The target, a bacterial endonuclease: METEDCKGYIYILTTKDNNVLYIGSTVDLKRRLRQHKNGHTIFTHKYHLSKLVWYQEFASISNARIREKQMKKWNRQWKINIINKLNPHWTDLDL

The starting design, a minibinder of 91 residues: SEERQARLRAKARVLAPAIEYAIKNGEGKAFADFAMEFIDVLIESKNLDDMKRGYSFILQILEENPDLPAELAASVAGSLENLQDEIEAQQ

In silico complex, binder last:
Amino acid sequence: METEDCKGYIYILTTKDNNVLYIGSTVDLKRRLRQHKNGHTIFTHKYHLSKLVWYQEFASISNARIREKQMKKWNRQWKINIINKLNPHWTDLDL
Amino acid sequence: SEERQARLRAKARVLAPAIEYAIKNGEGKAFADFAMEFIDVLIESKNLDDMKRGYSFILQILEENPDLPAELAASVAGSLENLQDEIEAQQ
Repeated sequence: METEDCKGYIYILTTKDNNVLYIGSTVDLKRRLRQHKNGHTIFTHKYHLSKLVWYQEFASISNARIREKQMKKWNRQWKINIINKLNPHWTDLDL
Repeated sequence: SEERQARLRAKARVLAPAIEYAIKNGEGKAFADFAMEFIDVLIESKNLDDMKRGYSFILQILEENPDLPAELAASVAGSLENLQDEIEAQQ
């Protein structure tokens, strides 16, 4: 019930120099970003994946996770293309 | 259903050795593909013990293989995040 009825988010993190793209999904984007920023997620801490460059809200987390799976199969250039459309300067959207 | 659960378990049992084979042979792309499918199967199963064991299995592989290309490791790690969310939701 909780997860199926909840809005969901897909988000993309990157490094300071934009050289690694990390795709995640969550029901609570602000909480998740705090977890990444505080080093509570070992992988993103290890690779300094703290800059939020893109996100999208979905009506349900289930749909967000389906879309996330599709996006992970994209080549890097397709991911760069959606970032460039919404955030052409790759600034930290910092929620 | 028990038939759906049996199918999911059978798929997980095939994927686990495929994951080990891929990582041991330096096939990072195959490892990532198999690992993400394995994680999806576990989430669909909703079996808490299987999900916890699968989480530890994949996390240990990531920790033991730091030379895995970062983009591939990131893809798998994102799926592990989803698995951890499901584990936490059931606890």

The site included a hydrophobic patch (target V20, L21, Y22, F43 and Y47), a stretch of strand running through target I23 and S25, and a mostly basic set of helical residues (target R32, R65, E68, K69, K72 and R76). The binder met it mainly with helix 4, while helix 2 reached target K69.

All structures and binding outcomes here were computed, and none was measured. Each mutant carried one replacement in the template, meaning the best design up to that point. Replacements always refer to the binder.

## Mutant 1: G78S

The G78S variant was predicted to bind the target better than the starting design. In helix 4, the glycine had only grazed target Y22, I23, E68 and K72. Serine packed against Y22 and hydrogen-bonded to E68, K72 and the backbone of I23, so its small hydroxyl group apparently filled a polar gap. This mutant became the template.

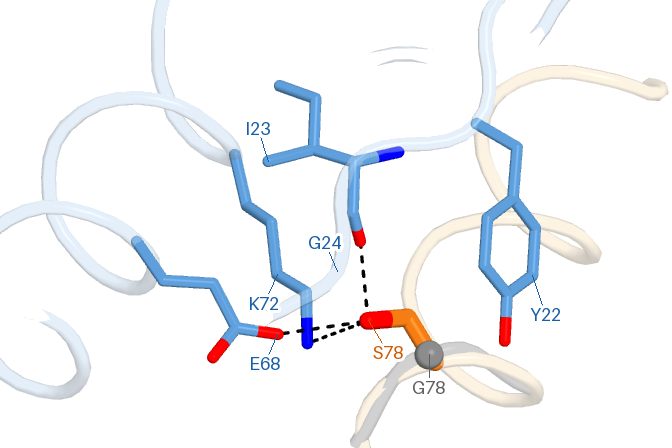
G78S near target Y22, I23, E68 and K72, with the old residue in gray, the new one in orange and target residues in blue. In every panel, a dashed line is a polar contact in that particular model; only those that persist from model to model count as bonds in the text.

## Mutant 2: S75Q

Computed binding for S75Q was essentially unaltered. The serine, in helix 4, had hydrogen-bonded to target K72 through its own backbone. Glutamine kept that bond, added one to the K72 backbone and lay against the lysine, but these additions brought no evident benefit. The template kept S75.

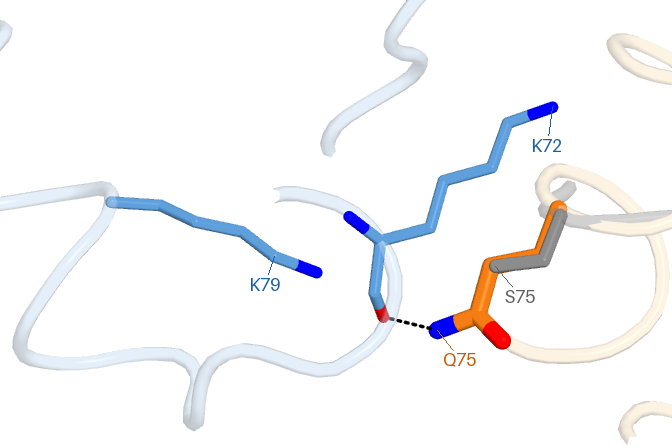
S75Q beside target K72 and K79.

## Mutant 3: S78A

In the prediction, S78A looked like a far worse binder than the template. Alanine still rested on target Y22 but lost the hydrogen bonds to target I23, E68 and K72. Since the two side chains differ only by a hydroxyl, the value of serine probably lay in those bonds more than in filling space. S78 stayed.

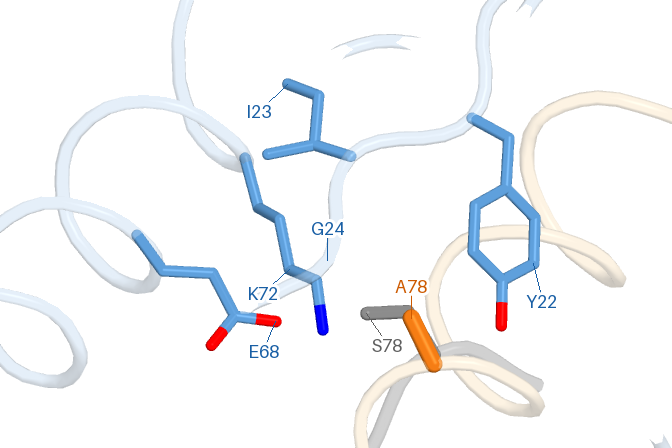
S78A among target Y22, I23, E68 and K72.

## Mutant 4: D85Q

With D85Q introduced, predicted affinity fell. The aspartate, late in helix 4, had formed salt bridges with target R32 and R65. Glutamine instead hydrogen-bonded to target T26 and the S25 backbone, and leaned on T26 and R32. Neutral contacts seemed a poor substitute for a negative charge beside these arginines, and the replacement was dropped.

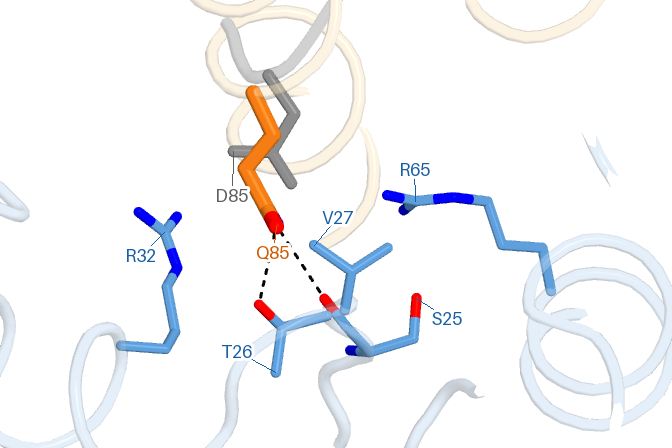
D85Q with target S25, T26, R32 and R65.

## Mutant 5: K46E

The model indicated that K46E left the interface about as strong as before. This binder loop lysine had only brushed target E4, and glutamate found no stable partner. Elsewhere, binder N82 and D85 lost contacts with target R65, while binder E71 gained a hydrogen bond to the backbone of target L21. The template was unchanged.

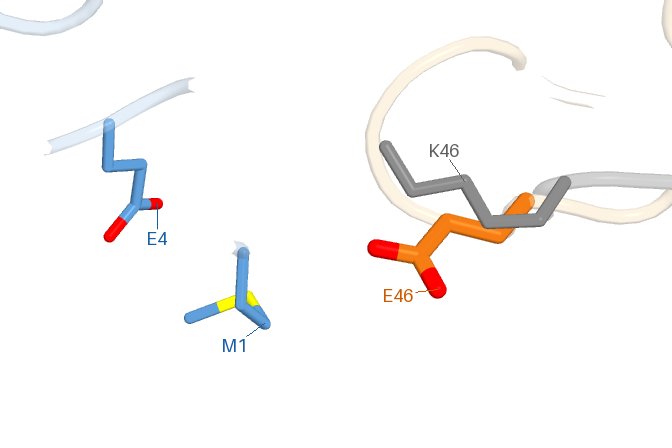
K46E near target M1 and E4.

## Mutant 6: A74R

Predicted engagement of the target waned with A74R. The helix 4 alanine had sat against target F43, whereas arginine lay against target V20, Y22 and Y47. Other contacts shifted too, with binder A70 losing target V20. A long, charged side chain probably fitted poorly on this close hydrophobic surface, and A74 was retained.

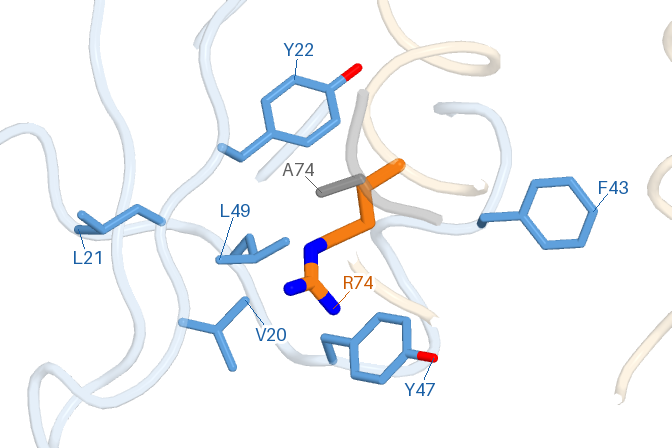
A74R amid target V20, Y22, F43 and Y47.

## Mutant 7: S79K

The S79K variant was predicted to bind much worse. Serine had hydrogen-bonded from helix 4 to target K72, but the new lysine made only glancing contact with target K69 and K72. Losing that bond while bringing a positive charge toward two lysines plausibly accounted for the large penalty. The template kept S79.

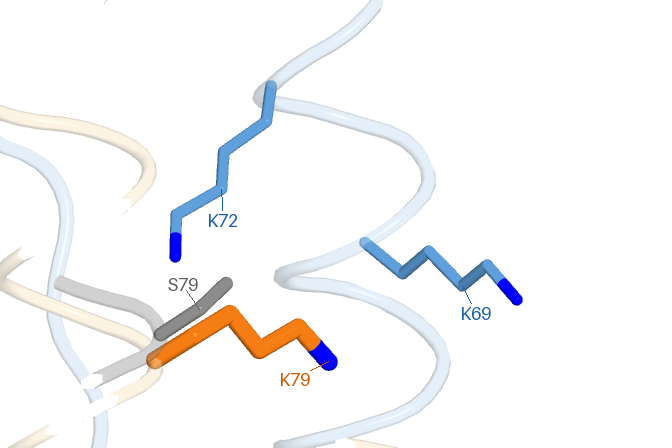
S79K beside target K69 and K72.

## Mutant 8: S75A

For S75A, the computation gave much the same binding as for the template. Alanine packed against target K72 in place of the earlier backbone hydrogen bond, and binder E71 gained a bond to the target L21 backbone. Together with S75Q, this suggested that the serine side chain mattered little here. The replacement was not carried forward.

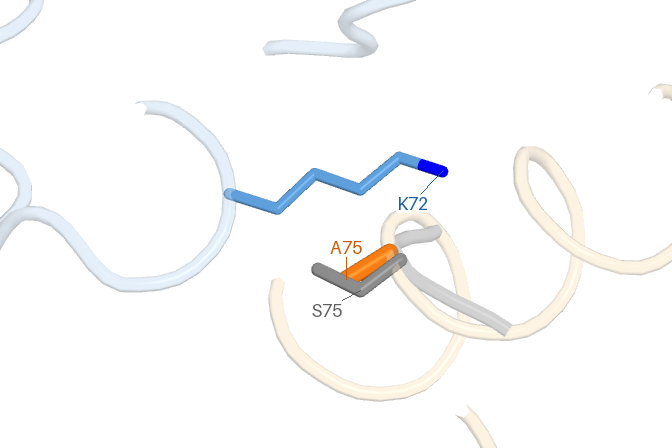
S75A next to target K72.

## Mutant 9: A73P

As modelled, A73P looked like a worse binder than the template. Both alanine and proline rested against target F43, so the contacts did not explain the loss. Proline lacks the amide hydrogen used in helical hydrogen bonding and may have strained helix 4. A73 stayed.

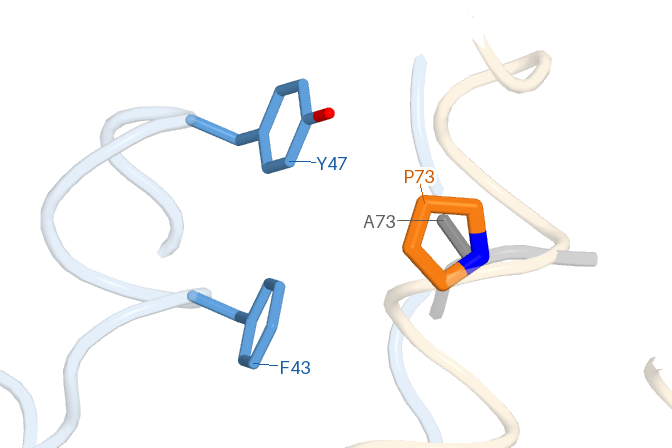
A73P with target F43 and Y47.

## Mutant 10: E81S

With E81S in place, predicted affinity held steady. The helix 4 glutamate had made a hydrogen bond to target Y22 and a salt bridge with target R32, and serine scarcely reached either. Those interactions apparently gave little net benefit, perhaps because a charged group must shed water to form them. The template remained as it was.

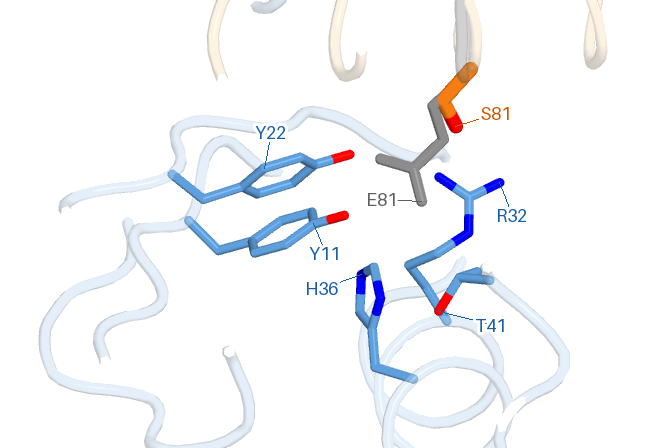
E81S near target Y22, R32 and T41.

## Mutant 11: E81K

According to the model, E81K left the strength of the interface about the same. Lysine gave up the glutamate's bonds to target Y22 and R32 and packed against target R32 and T41, putting two positive charges close together. Tolerance of this reversal again suggested that position 81 did not need an acid. The mutant was set aside.

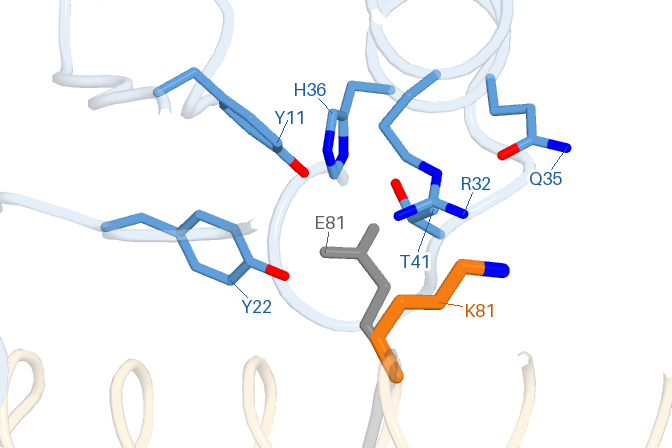
E81K among target Y22, R32, H36 and T41.

## Mutant 12: D85N

Modelled engagement of the target weakened with D85N. Asparagine lost the salt bridges to target R32 and R65, keeping only a faint contact with R32, and binder S75 and N82 also lost contacts. Because asparagine resembles aspartate in size but is neutral, this result joined D85Q in pointing to a need for negative charge. D85 was retained.

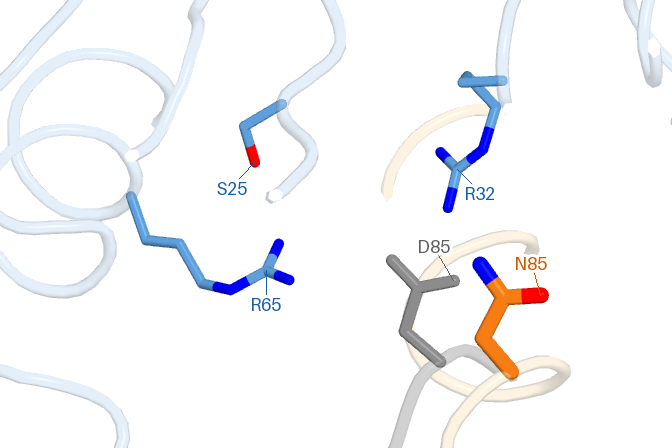
D85N with target S25, R32 and R65.

## Mutant 13: E81Q

The E81Q variant was predicted to bind better than the template. In place of the glutamate's bonds to target Y22 and R32, glutamine lay against R32 and hydrogen-bonded to the backbone of target I42. Binder L80 also came to rest on I42. Serine and lysine had removed the acid without benefit, so the gain probably depended on the reach and hydrogen bonding of the amide. G78S/E81Q became the template.

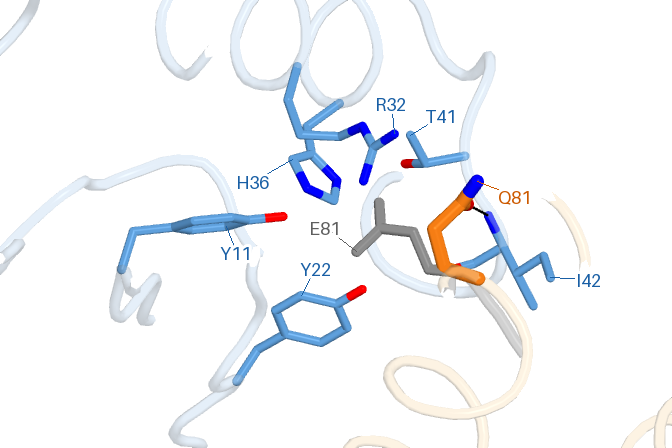
E81Q near target Y22, R32, T41 and I42.

## Mutant 14: A74K

Computed binding for A74K was far weaker. Alanine had nestled against target Y22 and F43, while lysine contacted target V20 and Y47 instead. Binder A70 lost target V20, and binder E71 lost its packing on target L21 and its salt bridge with target R76. Despite new contacts farther along the helix, a long basic side chain again seemed to unsettle the hydrophobic patch. A74 stayed.

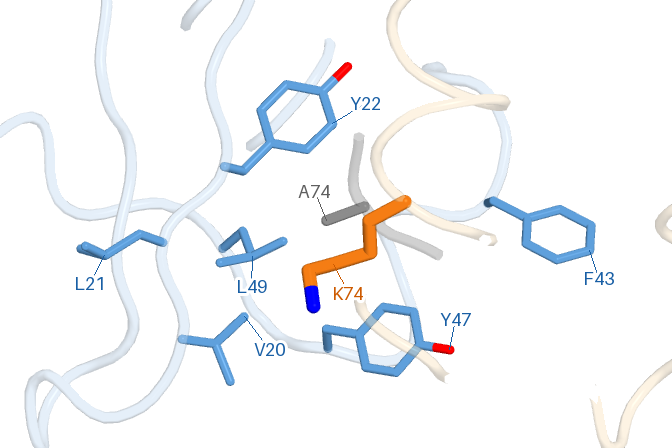
A74K amid target V20, Y22, F43 and Y47.

## Mutant 15: E86D

In the model, E86D looked like a better binder than the template. The glutamate, late in helix 4, had no lasting target contact. Aspartate formed a salt bridge with target R65 as binder D85 gave up its own. Binder N82 also gained a backbone hydrogen bond to R65, and binder E71 settled against target V20. The shorter acid may have held its charge in a better position for the arginine. G78S/E81Q/E86D became the template.

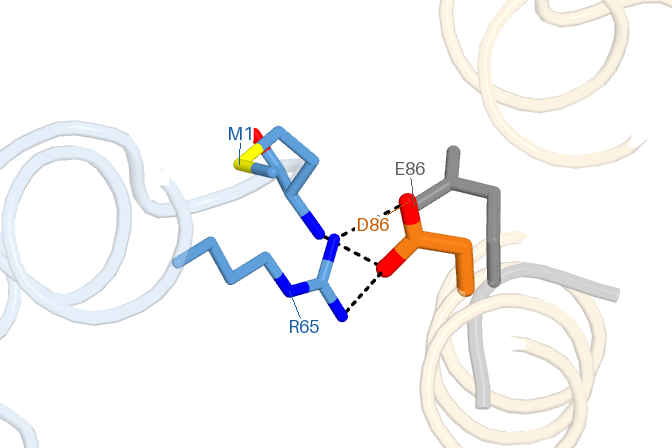
E86D beside target M1 and R65.

## Mutant 16: E37R

With E37R introduced, expected affinity hardly moved. This helix 2 glutamate had paired with target K69 in the starting design, but it had no stable target contact in the current template, and neither did arginine. The reversal thus seemed to have little to disrupt. It was not adopted.

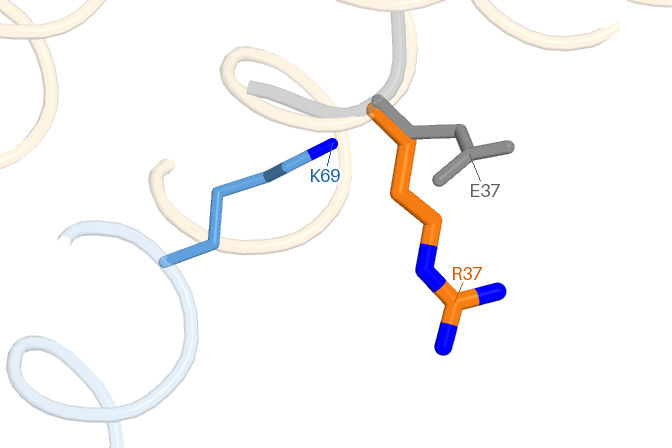
E37R with target K69.

## Mutant 17: D86V

The model indicated that D86V weakened the interface. Valine could not form the salt bridge and only skimmed target R65, and binder N82 also lost its contacts with that arginine. With the glutamate result, this suggested that position 86 benefited from both negative charge and short length. The template kept D86.

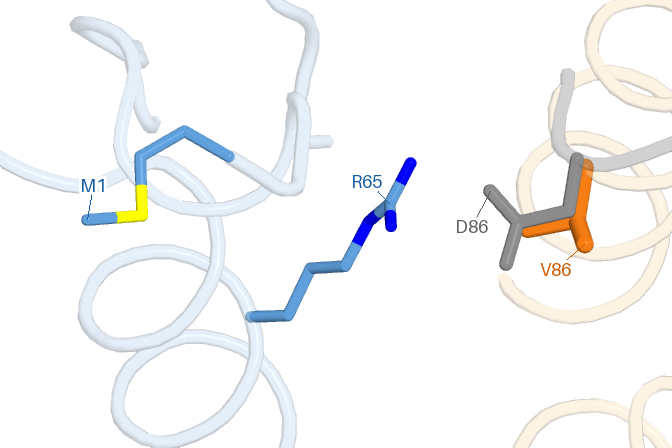
D86V near target M1 and R65.

## Mutant 18: A18K

Predicted engagement of the target persisted almost unchanged with A18K. Neither alanine nor lysine at this helix 1 position made a lasting target contact, consistent with a location away from the interface. The replacement was not kept.

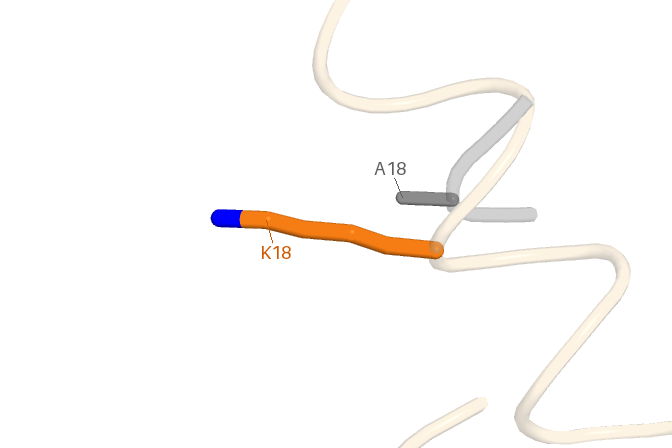
A18K, with no target residue near enough to be drawn.

## The final design and what the target favored

The best design overall was G78S/E81Q/E86D: SEERQARLRAKARVLAPAIEYAIKNGEGKAFADFAMEFIDVLIESKNLDDMKRGYSFILQILEENPDLPAELAASVASSLQNLQDDIEAQQ

It was predicted to bind far better than the starting design, and its interface was modelled with confidence.

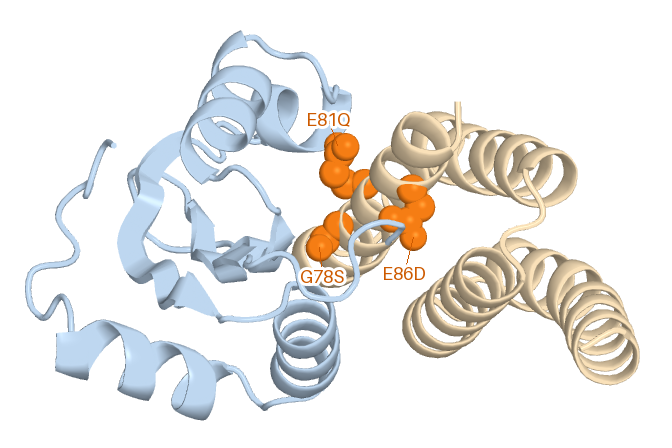
The final complex, with the target in pale blue, the binder in pale orange and the side chains of G78S/E81Q/E86D as orange spheres.

The predictions favored a binder whose helix 4 changed chemistry along its length. Binder A70, A73, A74 and A77 covered the target's hydrophobic patch with small nonpolar side chains, while binder E71 paired with target R76. Of these, only positions 73 and 74 were varied. In the middle, small hydroxyl side chains were preferred: binder S78 bonded to target I23, E68 and K72, and binder S79 to target K72. Binder N82, also untested, extended this polar network.

Toward the end of the helix, the predictions favored aspartates at binder positions 85 and 86, facing target R32 and R65. Glutamine did best at binder position 81, although only its packing against target R32 persisted in the final model. Binder positions 18, 37, 46 and 75 tolerated the replacements tried. The changes to avoid in the binder, by these predictions, were proline at 73, long basic side chains at 74 or 79, loss of the hydroxyl at 78, and loss of the negative charge at 85 or 86.